The target is a phosphohydrolase from Pseudomonadota.

Target sequence: MPDIEETKEWVGLLHAGQVDKTGAPYITHVMGVYERLCRLFPEAGIDVRLAALLHDTVEDCDISPDDLRARGYSENTIAIVEAVTIDPSDGFTYQQRMENLAATGPLAAVQVKVCDLMDNSDPVRLAKLPPERAQSLAKRYQRALEVMRKRLSRG

Starting binder: SDSERQRELVLQAIDAPIEVLKAFQAAVDAEKGLEAIRDEIERLRSLMRQAGELADKMRRKAQ

The two are predicted to dock like this:
Amino acid sequence: MPDIEETKEWVGLLHAGQVDKTGAPYITHVMGVYERLCRLFPEAGIDVRLAALLHDTVEDCDISPDDLRARGYSENTIAIVEAVTIDPSDGFTYQQRMENLAATGPLAAVQVKVCDLMDNSDPVRLAKLPPERAQSLAKRYQRALEVMRKRLSRG
Amino acid sequence: SDSERQRELVLQAIDAPIEVLKAFQAAVDAEKGLEAIRDEIERLRSLMRQAGELADKMRRKAQ
Repeated sequence: MPDIEETKEWVGLLHAGQVDKTGAPYITHVMGVYERLCRLFPEAGIDVRLAALLHDTVEDCDISPDDLRARGYSENTIAIVEAVTIDPSDGFTYQQRMENLAATGPLAAVQVKVCDLMDNSDPVRLAKLPPERAQSLAKRYQRALEVMRKRLSRG
Repeated sequence: SDSERQRELVLQAIDAPIEVLKAFQAAVDAEKGLEAIRDEIERLRSLMRQAGELADKMRRKAQ
């Protein structure tokens, strides 16, 4: 099974040249999500921490769940990644996907998604976008965070 | 309990970006340019950072 450092190196290669909506290197977002997870959920096991690093690989990098399996990741890591991966063909809106994840998703997937949303909610990053787009994303992320917060408040 | 305190600290850490996003939207609704609200954005970002640092310090003391 790949360890944290091996996984950091690999996702750095997979996301090489990828930029976020503001033109910044995408690996900065990936590492920010991982670092937030470790700080907010220090009891999260290795599988959850690996999933935070891998969370956009299936969505963005032409990586399948079988590719993760072949690399030696556990079924639990793969399940968390799948739970946070958006399937655009499922017919749900973004907010419905967040509500579904909060209602029925594994706790670990909610933890990863919260960290993903918090990193996306950096006001300096949002301020680099055109105002109409920045406001739309801010509203989207606010609503999603509120739903995840409610799930985490249930104990 | 320690579990309830840990959950409370996590929820507080999530509340900071929610508050930031609401203030961001309000500033855009008031037709202020994003450049004009830069200082408010930096102030809110600093509050998010301070909340996270306090949570880390409290977790280390509990160990």

All structures and binding effects here were computed, not measured.

## Round 1: I14->E

Following I14->E, the binder was predicted to bind less tightly. In binder helix 1, I14 had packed against target V114 and R149. Glutamate held no steady contact and the pose changed, suggesting that this partly hydrophobic site tolerated charge poorly.

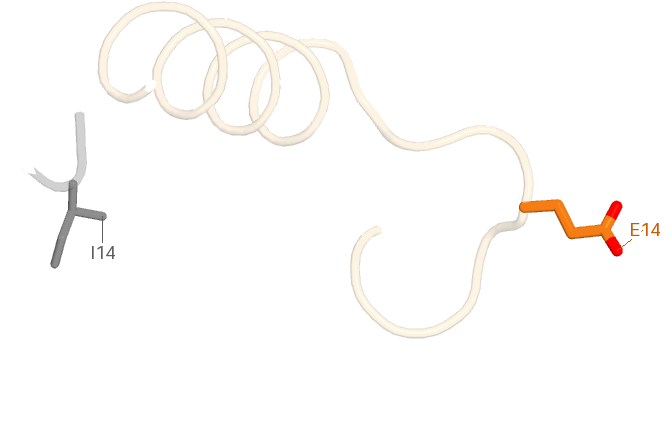
I14->E, with the old binder laid onto the new pose, the old side chain gray, the new one orange and no target residue (otherwise blue) near enough to draw. Throughout, dashed lines are the polar contacts of just the one model drawn; the text goes by what most predictions agree on, which may be fewer bonds.

## Round 2: G52->D

With G52->D in helix 2, predicted binding was essentially untouched. A backbone hydrogen bond to target R39 gave way to a salt bridge with it, apparently an even trade. The starting design remained the parent.

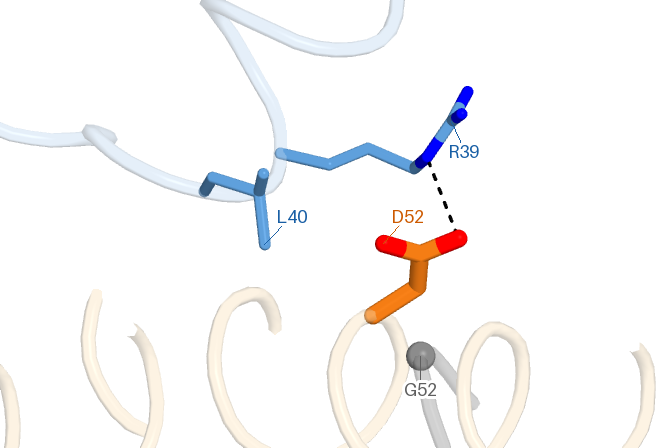
G52->D beside target R39 and L40.

## Round 3: L21->S and R59->Q

The pair L21->S and R59->Q roughly matched the parent in predicted binding. In helix 1, L21 had rested against target S121, A138, Y141 and Q142, whereas serine only hydrogen-bonded to the A138 backbone. In helix 2, glutamine lost R59's contacts with target P42 and the R39 backbone. New contacts elsewhere, including binder V10 against target L40, may have compensated.

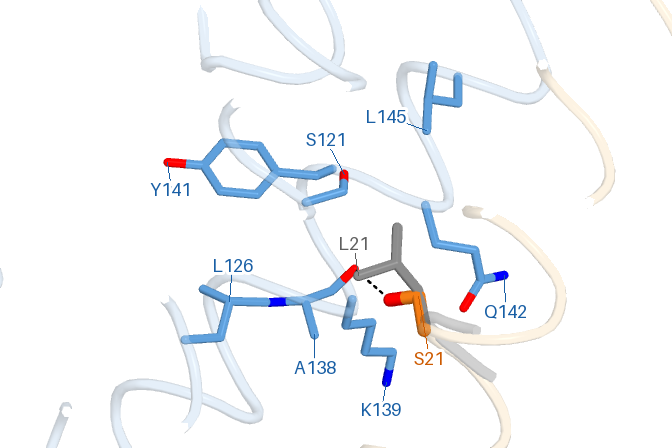
L21->S among target S121, A138, Y141 and Q142.

## Round 4: L21->A

The L21->A variant's predicted affinity stayed about level with the parent's. Alanine reached only target A138, and the surrounding contacts rearranged as in round 3. Leucine's bulk therefore seemed dispensable in this background.

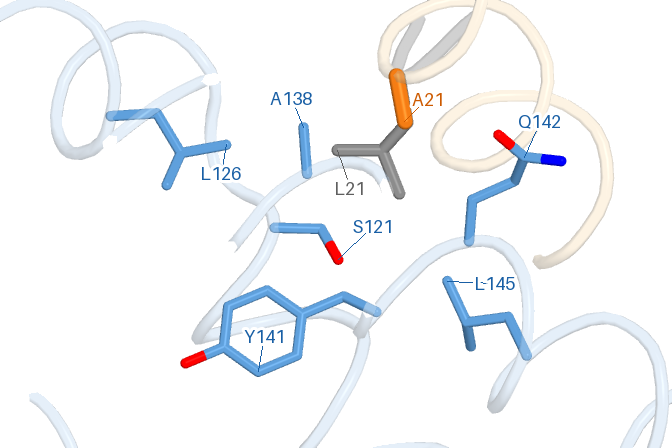
L21->A near target S121, A138, Y141 and Q142.

## Round 5: I14->L and E53->W

Following I14->L and E53->W, modelled binding weakened. Leucine kept target V114 and R149 and added M118. In helix 2, E53 had only grazed target R39, and tryptophan found no stable partner. These contacts did not explain the loss, and neither edit was tested alone.

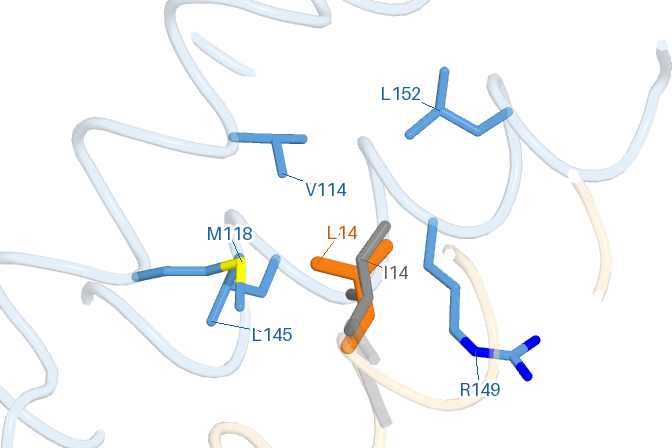
I14->L against target V114, M118 and R149.

## Round 6: F24->Y

Making F24->Y left predicted binding about the same. This helix 1 ring had lain on target L126, A127 and A134, while tyrosine lay on A134 and Q135. The added hydroxyl was apparently accommodated by a move toward a more polar neighbor.

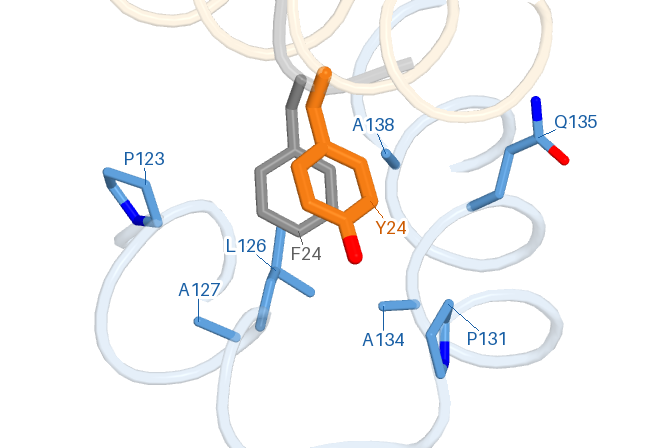
F24->Y near target L126, A127, A134 and Q135.

## Round 7: L21->H and Q25->N

Together, L21->H and Q25->N underperformed the parent in predicted binding. Histidine retained leucine's partners and added a hydrogen bond to target S121. One turn along, the shorter asparagine gained a backbone hydrogen bond to target Q135 but lost Q25's packing on A138 and hydrogen bond to Q142. Lost reach may have mattered, though histidine could also have been responsible.

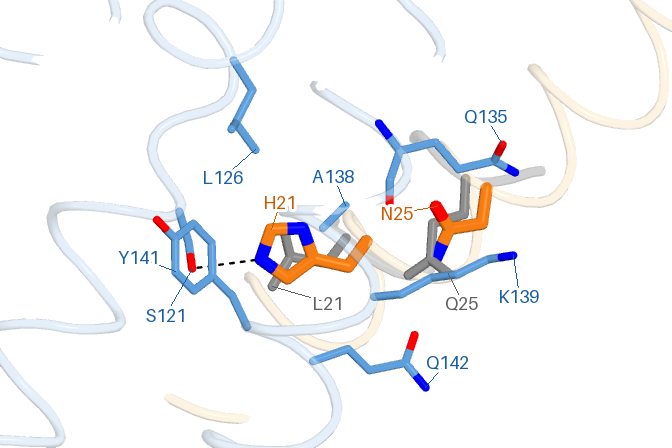
L21->H and Q25->N near target S121, Q135, A138 and Q142.

## Round 8: I18->T

The I18->T variant's predicted affinity sank far below the parent's. In helix 1, I18 had packed against target L145 and E146. With threonine, no reliable pose emerged. Threonine is also branched, but smaller and more polar, so I18's hydrophobic bulk was probably an anchor.

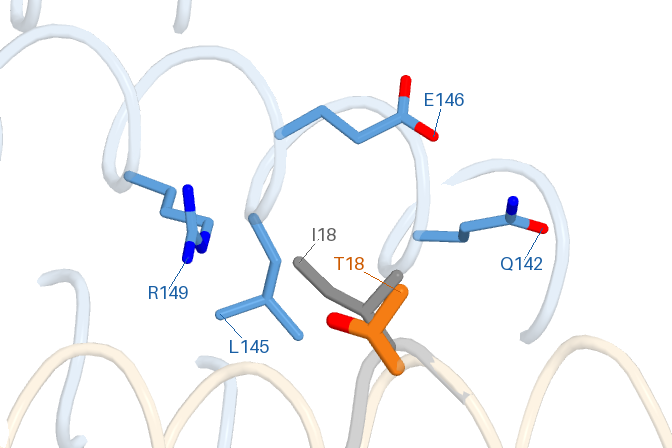
I18->T near target L145 and E146.

## Round 9: R7->H and L21->A

Following R7->H and L21->A, the binder was expected to bind less tightly. Early in helix 1, R7 had leaned on target L152 and S153, which histidine only brushed. Alanine touched target A138 and Q142, and the pose shifted. Since L21->A alone had been neutral, the loss pointed to R7->H or to the combination.

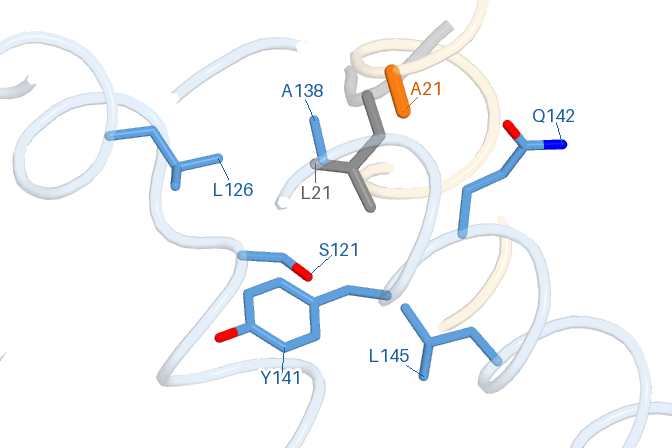
L21->A near target A138 and Q142.

## Round 10: Q6->M and E40->P

With Q6->M and E40->P, predicted binding improved greatly, and this design became the parent. Q6 in helix 1 had lacked a steady partner, whereas methionine packed on target L40 and P42, a natural match for a flexible hydrophobic side chain. Nearby, binder S3 gained a hydrogen bond to target E43, and R7 one to the L152 backbone.

Binder position 40 made no steady contact before or after, though a proline there could have altered helix 2. The methionine offered the more visible explanation, but neither edit was isolated.

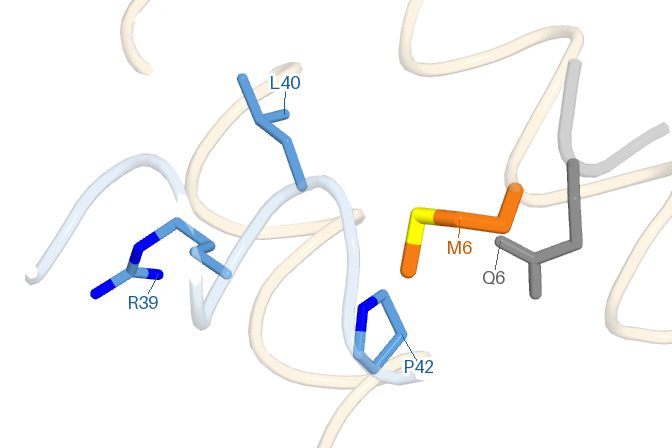
Q6->M beside target R39, L40 and P42.

## Round 11: R49->Q

R49->Q roughly matched the new parent in modelled binding. Both side chains only skimmed target R39 from helix 2, so the charge at this peripheral position seemed to matter little.

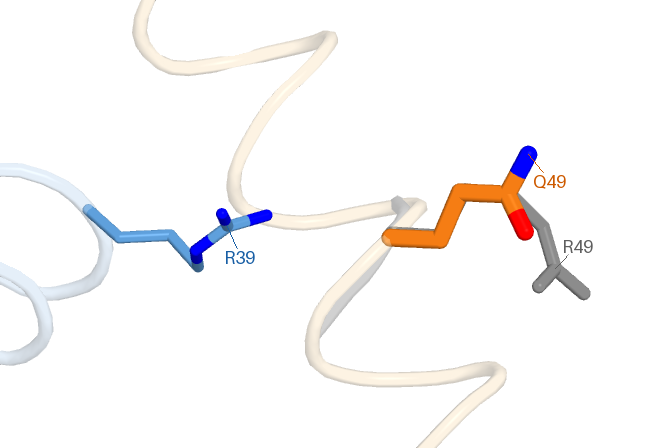
R49->Q near target R39.

## Round 12: R7->H

The R7->H variant's predicted affinity stayed about level. Arginine had hydrogen-bonded to the backbone of target L152 and S153, while histidine made only glancing contact with them and G155. This parent could apparently spare those bonds, perhaps because M6 helped secure the same end of the helix.

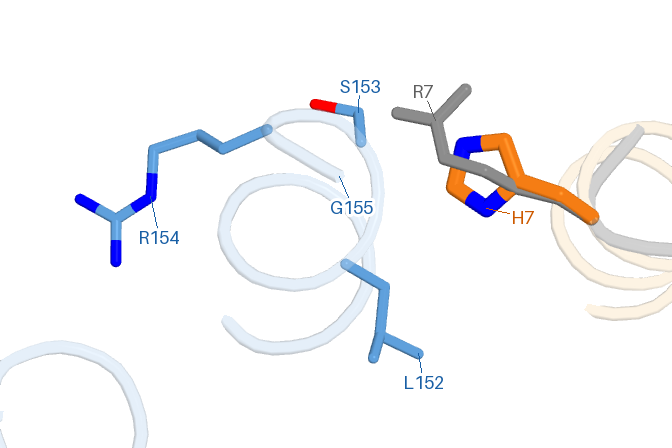
R7->H beside target L152, S153 and G155.

## Round 13: K22->R

Following K22->R, the binder was predicted to bind about as tightly as the parent. In helix 1, both residues packed on target Q142 and formed a salt bridge with E146, so either long, positive side chain seemed to serve.

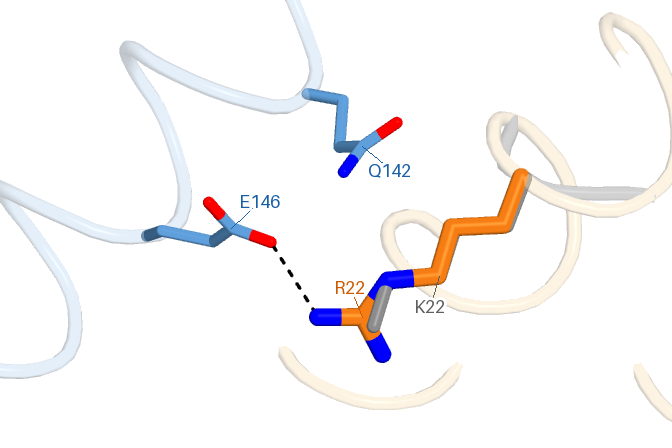
K22->R with target Q142 and E146.

## Round 14: P17->N

Making P17->N improved predicted binding, and the edit was carried forward. Proline, in the middle of helix 1, had packed on target M118. Asparagine kept that contact, added L145 and hydrogen-bonded to S121, while binder L34 settled against target P123, V124 and A127. The gain plausibly came from the new polar partner, from restoring the backbone NH that proline lacks, or from both.

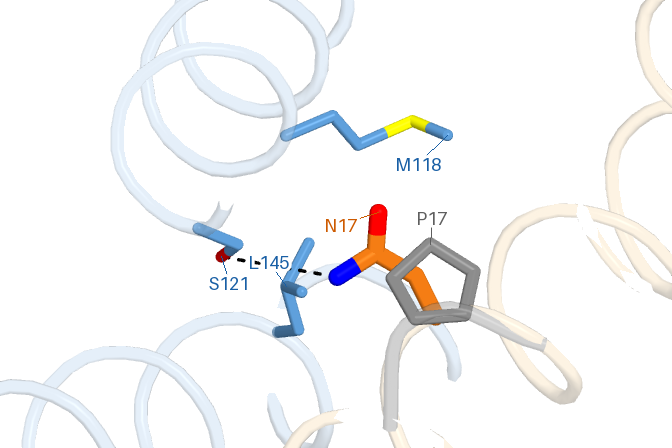
P17->N among target M118, S121 and L145.

## Round 15: R7->H and N17->R

The combination of R7->H and N17->R roughly matched the parent in predicted binding. Histidine again gave up the backbone hydrogen bonds. R17 preserved the bond to target S121 and the packing on L145, and added bonds to the M118 and S121 backbone. It also came close to the positive charge of target R36, which may have offset any benefit.

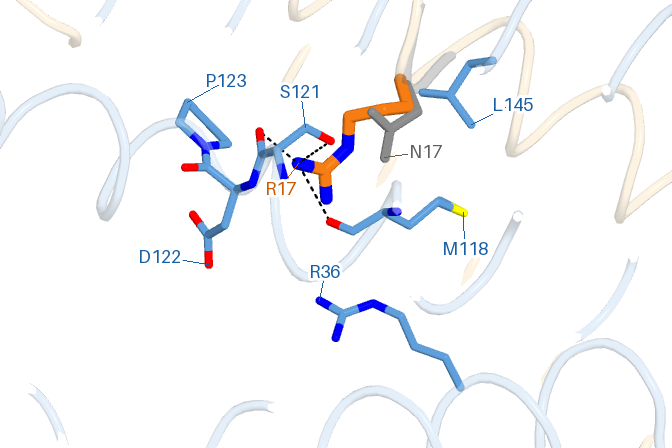
N17->R near target R36, M118, S121 and L145.

## Round 16: D29->A

The D29->A variant's computed affinity stayed near the parent's. Late in helix 1, alanine lost aspartate's hydrogen bond to target Q135, while binder Q25 gained a backbone bond to the same residue. The original bond appeared dispensable.

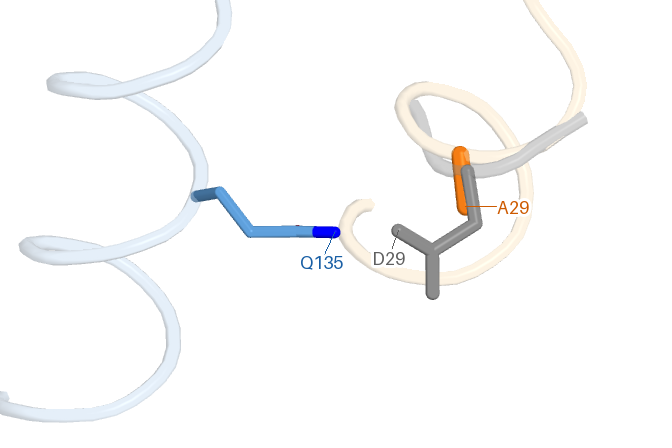
D29->A beside target Q135.

## Round 17: S3->R and R7->H

Following S3->R and R7->H, predicted binding was little changed. At the start of helix 1, arginine replaced serine's hydrogen bond to target E43 with packing and a salt bridge, while H7 merely brushed target L152. The new charge pair brought no evident net gain.

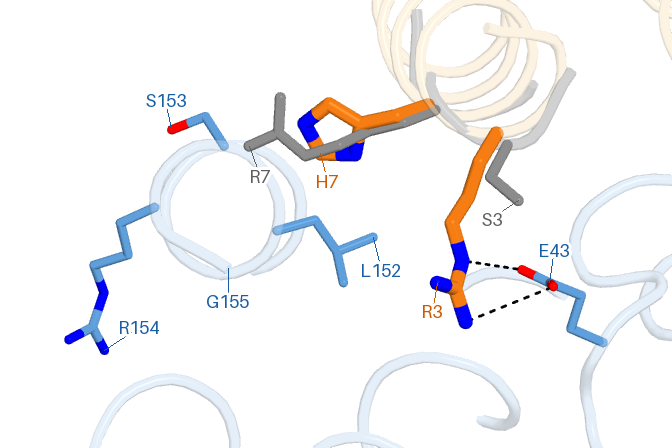
S3->R and R7->H near target E43, L152 and S153.

## What the target wants

The best design came from round 14. It carried Q6->M, E40->P and P17->N, and was predicted to bind far better than the start, with a confidently modelled interface.

Final binder: SDSERMRELVLQAIDANIEVLKAFQAAVDAEKGLEAIRDPIERLRSLMRQAGELADKMRRKAQ

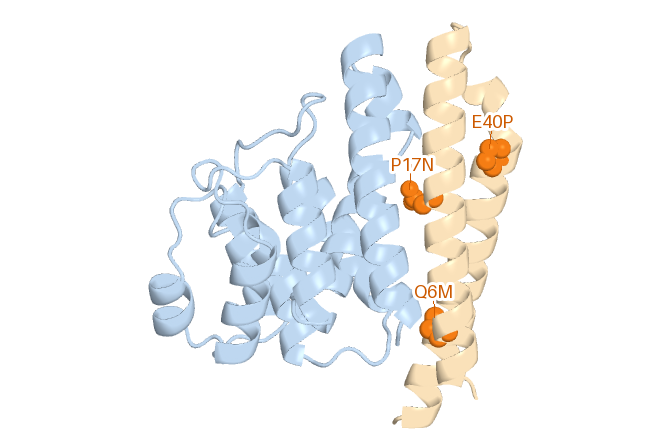
The final complex, with the target pale blue, the binder pale orange and the side chains changed from the start as orange spheres.

The predictions favored a hydrophobic stripe along binder helix 1, above all I18 against target L145 and I14 against V114 and R149. Methionine at binder position 6, against target P42, was favored in company with E40->P. At position 17, they preferred a side chain able to hydrogen-bond to target S121 over proline, with asparagine sufficient.

Binder F24 could be either aromatic residue tried, and K22 either lysine or arginine opposite target E146. Position 21 accepted small residues, though alanine fared worse alongside R7->H on the starting design. Binder V10, L11 and the D15 salt bridge to target R149 also contributed contacts, as did L34, I41 and M48 in helix 2, but none was varied.

The predictions argued against a smaller polar residue at binder position 18 or a negative charge at 14, and less specifically against the pairs I14->L with E53->W and L21->H with Q25->N. New salt bridges to target R39 and E43 brought no clear predicted gain.